Biochemist: The target is the sulfurtransferase TusD: MTLSTPLLLITADPSHPLAYLALRYARAYLQNASLADNAPNSADHENSVLNIFFYADAAHTANRLRWQSADQSNITQEWQVLAEQYNLVLPVCVSTALSRGISDTDNSSRHQLETENLATGFKLVGLSELAMMMQGDCRLLQF

The starting design is a 63-residue minibinder: HNYLFALLSPEFQKLYEELIEEVESVEDNAELIRIIEEYQEKIAATYGSEALIAILRAFLRRQ

Modelled complex:
């Protein structure tokens, strides 16, 4: 049964249980797709196995300066590991990131900010990227 | 005006709390996926998934 690609729209703050549930879904989905073995095709562009978008308070997930006590998992690092393993793109809404103090080199230069705290593997993008992911047959899962 | 946040209304949060409890001890990947997707479909049936997607698309075009 060929289903449309799921889109994980992640809006929950990284401290909220829904944020970690989104990570658990993504990991389980990618592991399960890998076992079904039509090869996780990370570079295959337009019909990716899984689409992910961080919006609103979930932008804090992309802050590499988020402190976590050593006895707790660091959800930011877990996303980075998953993205590297499956060659995922981790898009974050640029406006909601900037308003929350999360920026990259380009946006900090453009807006004269001193912060360059975007975690490796995340990418600041406009909402047009989310609109593109939602074109056609979209299976939205919101967290 | 944040239409995305409206999708996390108290009614949705109640369903999500039940979901979190149900999957707490689930270790099988296929089982986890199935349960999460079943809850998402309950949410979609309550509010109409096509209507929610249409509202989100309209919101995104205004931004």

Where does it sit?

Structural biologist: It covers a target helix bearing Leu18, Leu21, Arg24 and Tyr25, another running from Leu127 to Met134, and the strand from Arg139 to Phe143. Both the structures and the changes in binding are computational predictions, not measurements.

Biochemist: Each mutant is compared with the best binder so far, the parent sequence. What does Tyr16His/Val23Gln/Leu60Ser do?

Structural biologist: Tyr16 touches target Leu18 and hydrogen-bonds to Gln142's backbone, Val23's backbone bonds to Arg24, and Leu60 covers Leu127, Leu130 and Ala131. The mutant ranks lower. The binder shifts, and although Gln23 and Ser60 add hydrogen bonds to target Arg24 and Gln135, these probably cannot replace the tyrosine's bond and the leucine's hydrophobic packing.

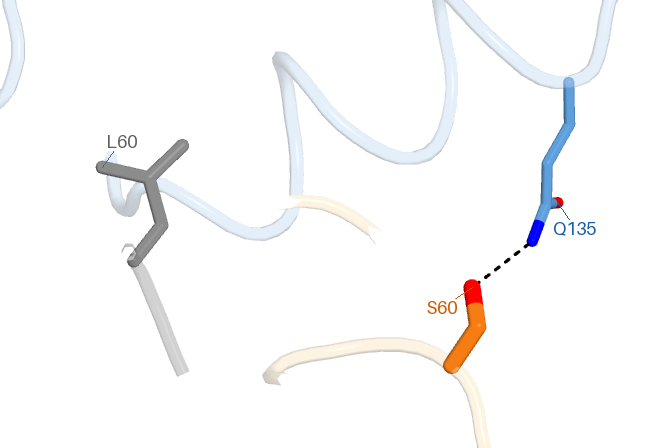
Leu60Ser near target Gln135, with the old binder laid onto the new pose (old side chain gray, new orange, target blue). In every panel, a dashed line is a polar contact in that particular model; the text follows the consensus of the predictions, so the two can differ.

Biochemist: What about Leu8Ile/Asn29His/Ile33Val?

Structural biologist: Leu8 grazes target Thr11 and Gln142, Asn29 meets Ala28 and bonds to Gln31, and Ile33 lies against Tyr25, Ala28, Tyr29 and Asn32. This is predicted to be deleterious. Ile8 has no stable contact, His29 trades the Gln31 bond for a backbone bond to target Asn32, and Val33 no longer reaches Asn32. Reduced packing or altered bonding could be responsible.

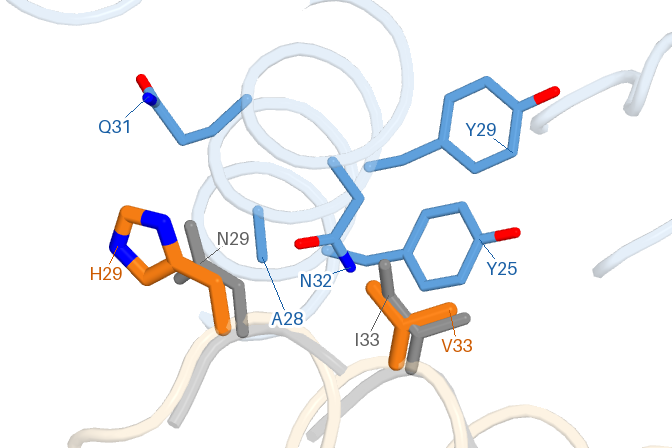
Ile33Val and Asn29His beside target Tyr25, Ala28, Gln31 and Asn32.

Biochemist: And Leu32Glu/Glu37Phe/Gln63Leu?

Structural biologist: Leu32 rests on target Arg24 and Gln63 on Leu127, while Glu37 hydrogen-bonds to Tyr25 and forms a salt bridge with Arg139. The mutant ranks far lower. It cannot be placed reliably, so its contacts are unknown, but phenylalanine cannot supply either of the glutamate's polar interactions.

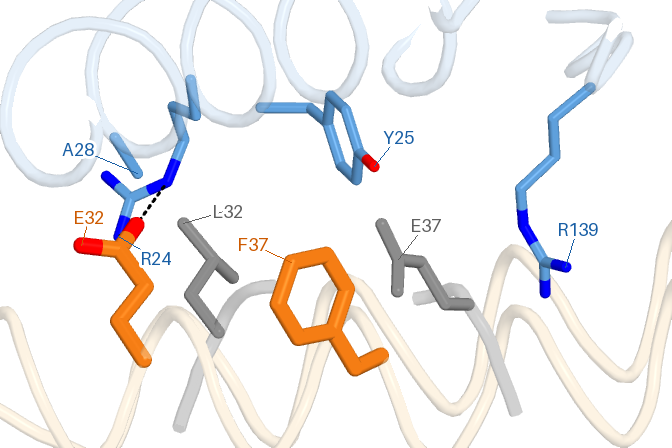
Glu37Phe and Leu32Glu with target Arg24, Tyr25 and Arg139.

Biochemist: How does Val23Ile/Gln40Glu fare?

Structural biologist: Val23 has its backbone bond to target Arg24, and Gln40 touches Leu141 and bonds to Gln142's backbone. The pair ranks lower. Glu40 keeps those contacts, but Ile23 only brushes target Leu21 and Arg24, and binder Tyr16 loses its hydrogen bond. Those losses may matter, as may placing a charge beside a hydrophobic residue.

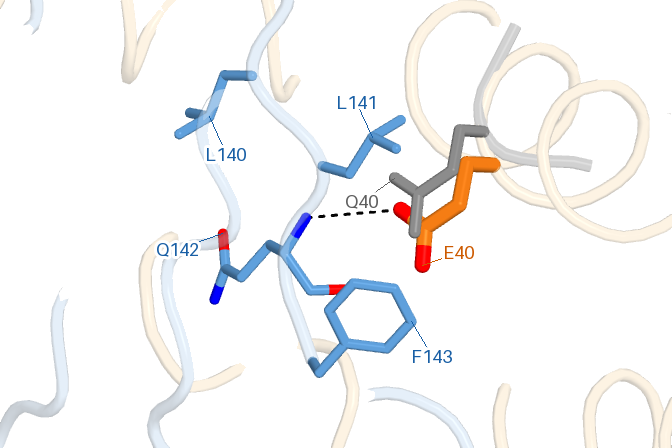
Gln40Glu against target Leu141, Gln142 and Phe143.

Biochemist: What happens with Ile36Arg/Arg57Tyr?

Structural biologist: Ile36 nestles among target Leu21, Tyr25 and Phe143, and Arg57 bonds to the backbones of Met134 and Gly136. These swaps are predicted to be strongly deleterious. No dependable arrangement emerges. Plausibly, a long charged side chain suits that hydrophobic patch poorly, and tyrosine cannot reproduce arginine's bonds.

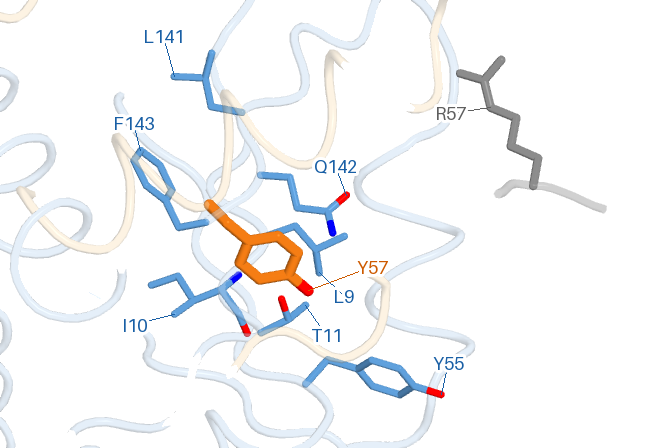
Arg57Tyr, laid onto the earlier design's pose, with target Tyr55, Leu141 and Phe143.

Biochemist: And Glu37Asp/Gln40Met?

Structural biologist: Glu37 engages target Tyr25 and Arg139, and Gln40 meets Leu141 and the Gln142 backbone. This mutant ranks higher and becomes the parent sequence. Asp37 keeps the hydrogen bond and salt bridge, while Met40 gives up the backbone bond and lies against both Leu141 and Phe143. Hydrophobic cover probably suits this strand, though either swap could contribute.

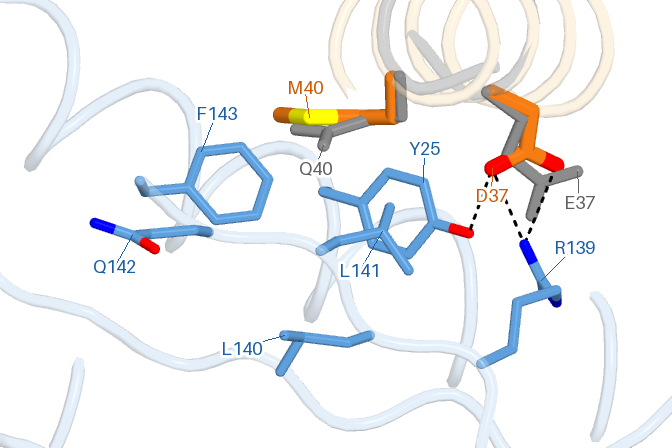
Glu37Asp and Gln40Met with target Tyr25, Arg139, Leu141 and Phe143.

Biochemist: What does Val23Trp/Ile36Met do?

Structural biologist: Val23 bonds to target Arg24, and Ile36 sits among Leu21, Tyr25 and Phe143. The result ranks far lower. Its placement is uncertain; the bulky tryptophan may crowd the target helix, and flexible methionine may fit less snugly than isoleucine.

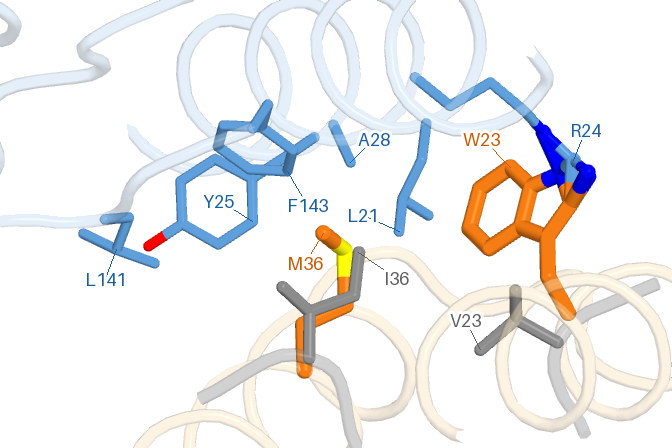
Ile36Met and Val23Trp with target Leu21, Arg24, Tyr25 and Phe143.

Biochemist: How about Leu4Val/Phe59His?

Structural biologist: Leu4 leans on target Tyr55, and Phe59 skims Leu127. The pair is predicted to be neutral, so the parent sequence stays. Val4 now grazes target Thr11 and Gln142, and His59 grazes Tyr55, suggesting that the original contacts contribute little.

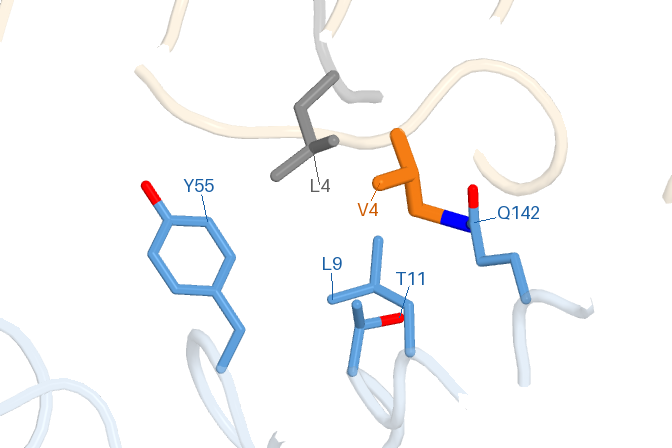
Leu4Val near target Thr11, Tyr55 and Gln142.

Biochemist: And Leu52Val/Leu60Ile/Gln63Asn?

Structural biologist: In this parent sequence, Leu60 touches target Leu127 and Ala131, while Leu52 and Gln63 have no persistent partner. The mutant ranks about level and is not kept. Ile60 covers target Leu127, Leu130 and Ala131, apparently doing leucine's job, while Val52 and Asn63 merely brush Leu140 and Leu127.

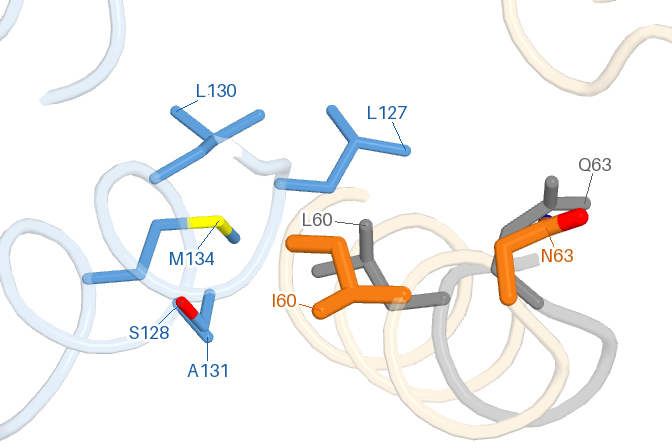
Leu60Ile and Gln63Asn beside target Leu127, Leu130 and Ala131.

Biochemist: What of Val23Gln/Ile36Trp/Ile53Tyr?

Structural biologist: Val23 bonds to target Arg24, Ile36 occupies the patch around Tyr25, and Ile53 touches Met134. The combination is predicted to be strongly deleterious. There is no trustworthy pose to inspect, but tryptophan may be too large for isoleucine's space.

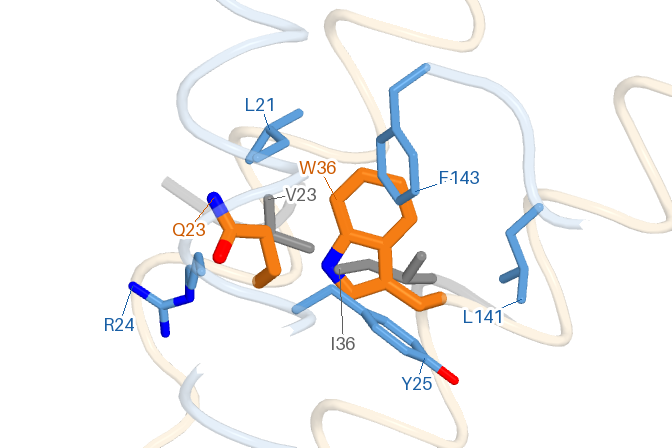
Ile36Trp and Val23Gln with target Leu21, Arg24, Tyr25 and Phe143.

Biochemist: How does Leu4Phe/Leu19Trp/Glu24Arg compare?

Structural biologist: Leu4 contacts target Tyr55, Leu19 contacts Leu21, and binder Glu24 lightly touches target Arg24. It ranks far lower. The binder moves: Phe4 meets target Gln142, Trp19 spans Leu18 and Leu21, and binder Tyr16 loses its hydrogen bond. Tryptophan's bulk may force the shift, and the new arginine may repel the target's.

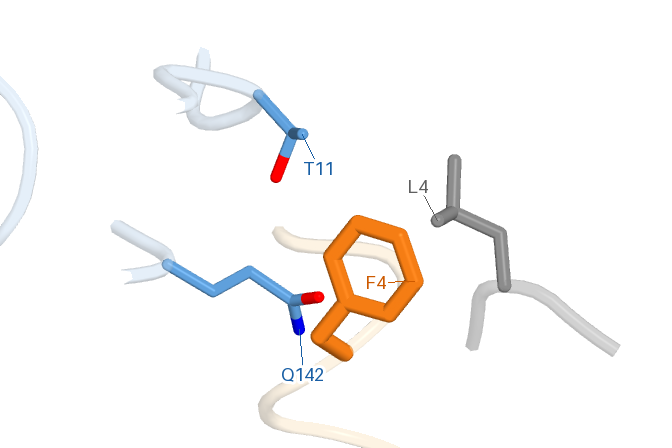
Leu4Phe near target Thr11 and Gln142, with the old binder laid onto the new pose.

Biochemist: And Leu4Phe/Leu7Tyr?

Structural biologist: Leu4 rests on target Tyr55, and Leu7 just reaches Gln142. This is predicted to be neutral and is not carried forward. Phe4 keeps the Tyr55 contact, and Tyr7 finds no lasting partner. That points toward the other two swaps as the previous mutant's problem.

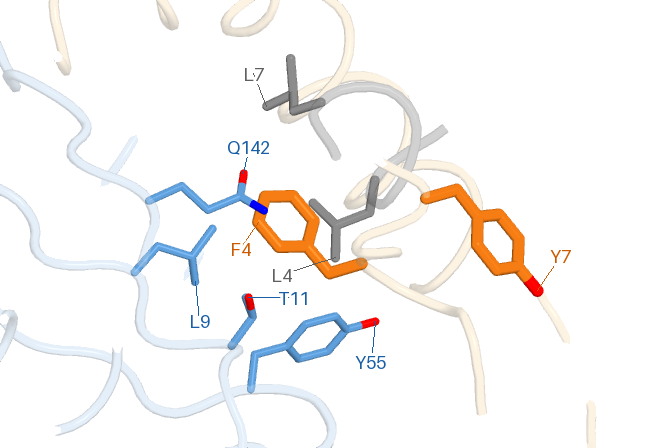
Leu4Phe and Leu7Tyr near target Tyr55 and Gln142.

Biochemist: What about Ile36Trp/Asp37Tyr?

Structural biologist: Ile36 contacts target Leu21, Tyr25 and Phe143, and Asp37 pairs with Tyr25 and Arg139. The mutant ranks far lower. No credible pose results, perhaps because two large rings crowd the interface while the acid needed for the salt bridge disappears.

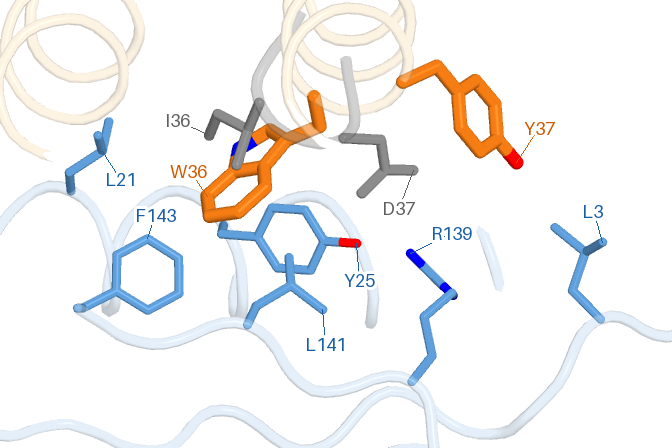
Ile36Trp and Asp37Tyr, laid onto the earlier design's pose, with target Tyr25, Arg139 and Phe143.

Biochemist: And Ala6Leu/Val23Ala/Ile53Lys?

Structural biologist: Ala6 has no regular contact, Val23's backbone bonds to target Arg24, and Ile53 touches Met134. The set is predicted to be beneficial and becomes the parent sequence. Leu6 stays uninvolved, and Ala23 keeps the backbone bond. Lys53 lies along target Met134 and Leu140 and hydrogen-bonds to Cys138's backbone. Lysine's hydrocarbon stem and polar tip offer a likely explanation, although that swap is not isolated.

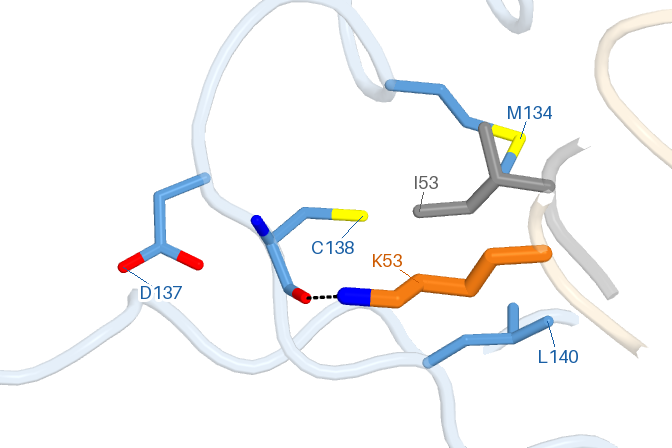
Ile53Lys with target Met134, Asp137, Cys138 and Leu140.

Biochemist: What does Tyr16Val/Ile20Val/Asn29Ser do?

Structural biologist: Tyr16 links target Leu18 and the Gln142 backbone, Ile20 covers Pro17 and Leu18, and Asn29 meets Ala28 and Gln31. This one ranks far lower. Ser29 preserves its contacts, but Val16 lacks the hydrogen bond and Val20 trades Leu18 for Leu21. The binder shifts, and its Ile36 and Arg57 lose contacts too, so the smaller side chains may unseat it.

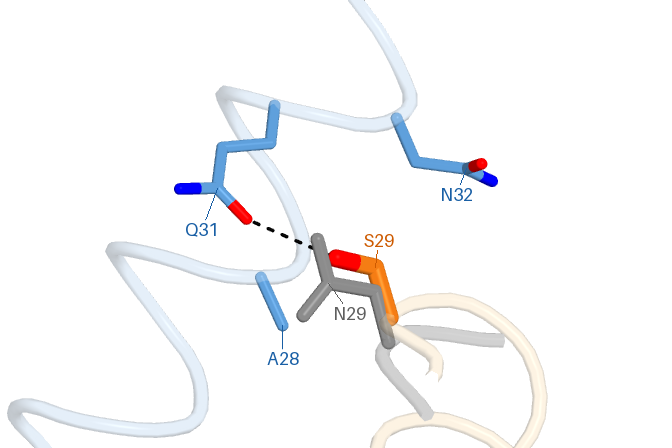
Asn29Ser beside target Ala28, Gln31 and Asn32.

Biochemist: How about Ile20Leu/Ile36Thr/Leu60Ile?

Structural biologist: Ile20 touches target Pro17 and Leu18; Ile36 touches Leu21, Tyr25 and Phe143; and Leu60 covers the Leu127 patch. The swaps are predicted to be neutral, leaving the parent sequence unchanged. Ile60 keeps its partners, and Thr36 loses target Leu21 while Leu20 picks it up, possibly compensating. Threonine branches like isoleucine, which may help it fit.

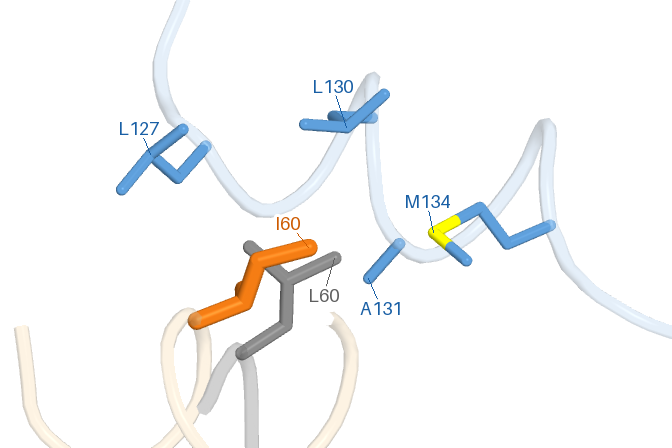
Leu60Ile against target Leu127, Leu130 and Ala131.

Biochemist: And Asn2Val/Ala30Leu/Leu32Glu?

Structural biologist: Asn2 has no consistent contact, Ala30 grazes target Asn32, and binder Leu32 lies along target Arg24. The mutant ranks far lower. Val2 remains free, Leu30 meets target Asn32, and Glu32 gains a salt bridge with Arg24. However, binder Val26 loses its backbone bond to that arginine, and Ile36 loses target Leu21. The new charge pair may disturb more than it adds.

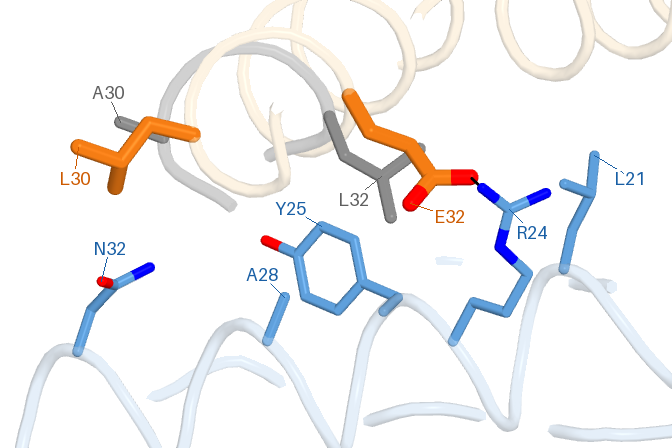
Leu32Glu and Ala30Leu with target Leu21, Arg24 and Asn32.

Biochemist: Which design is best overall?

Structural biologist: The one carrying Ala6Leu/Val23Ala/Glu37Asp/Gln40Met/Ile53Lys, which ranks far higher than the start and has a confidently predicted interface: HNYLFLLLSPEFQKLYEELIEEAESVEDNAELIRIIDEYMEKIAATYGSEALKAILRAFLRRQ

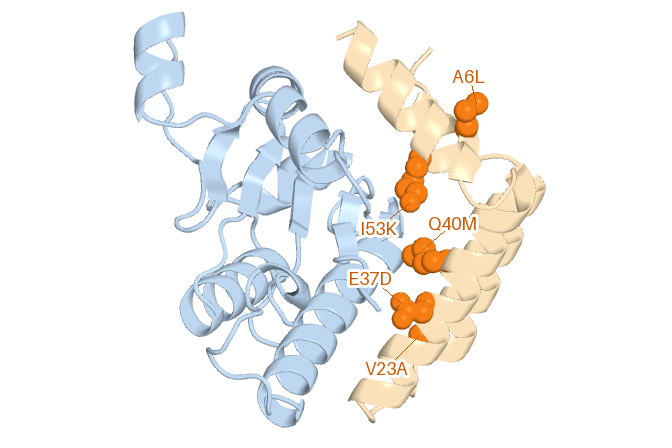
The whole final complex, with the target pale blue, the binder pale orange and side chains that differ from the start as orange spheres.

Biochemist: So what does this target want from a binder?

Structural biologist: The predictions favor a hydrophobic center, with binder Ile33, Ile36 and Met40 covering the area around target Tyr25, Leu141 and Phe143, plus leucine or isoleucine at binder positions 20 and 60. Around it they favor polar anchors: Tyr16, Lys53 and Arg57 reaching the target's backbone, an acid at 37 for target Tyr25 and Arg139, and backbone bonds from Val26 and a small residue at 23 to target Arg24. Binder positions 4, 7, 52, 59 and 63 look more forgiving.

Because the swaps come in groups, individual blame is an inference. Still, the predictions disfavor mutants with long or bulky residues at binder position 36, tryptophan at 19 or 23, aromatics at 37 or glutamate at 32, and those that lose Tyr16's hydrogen bond.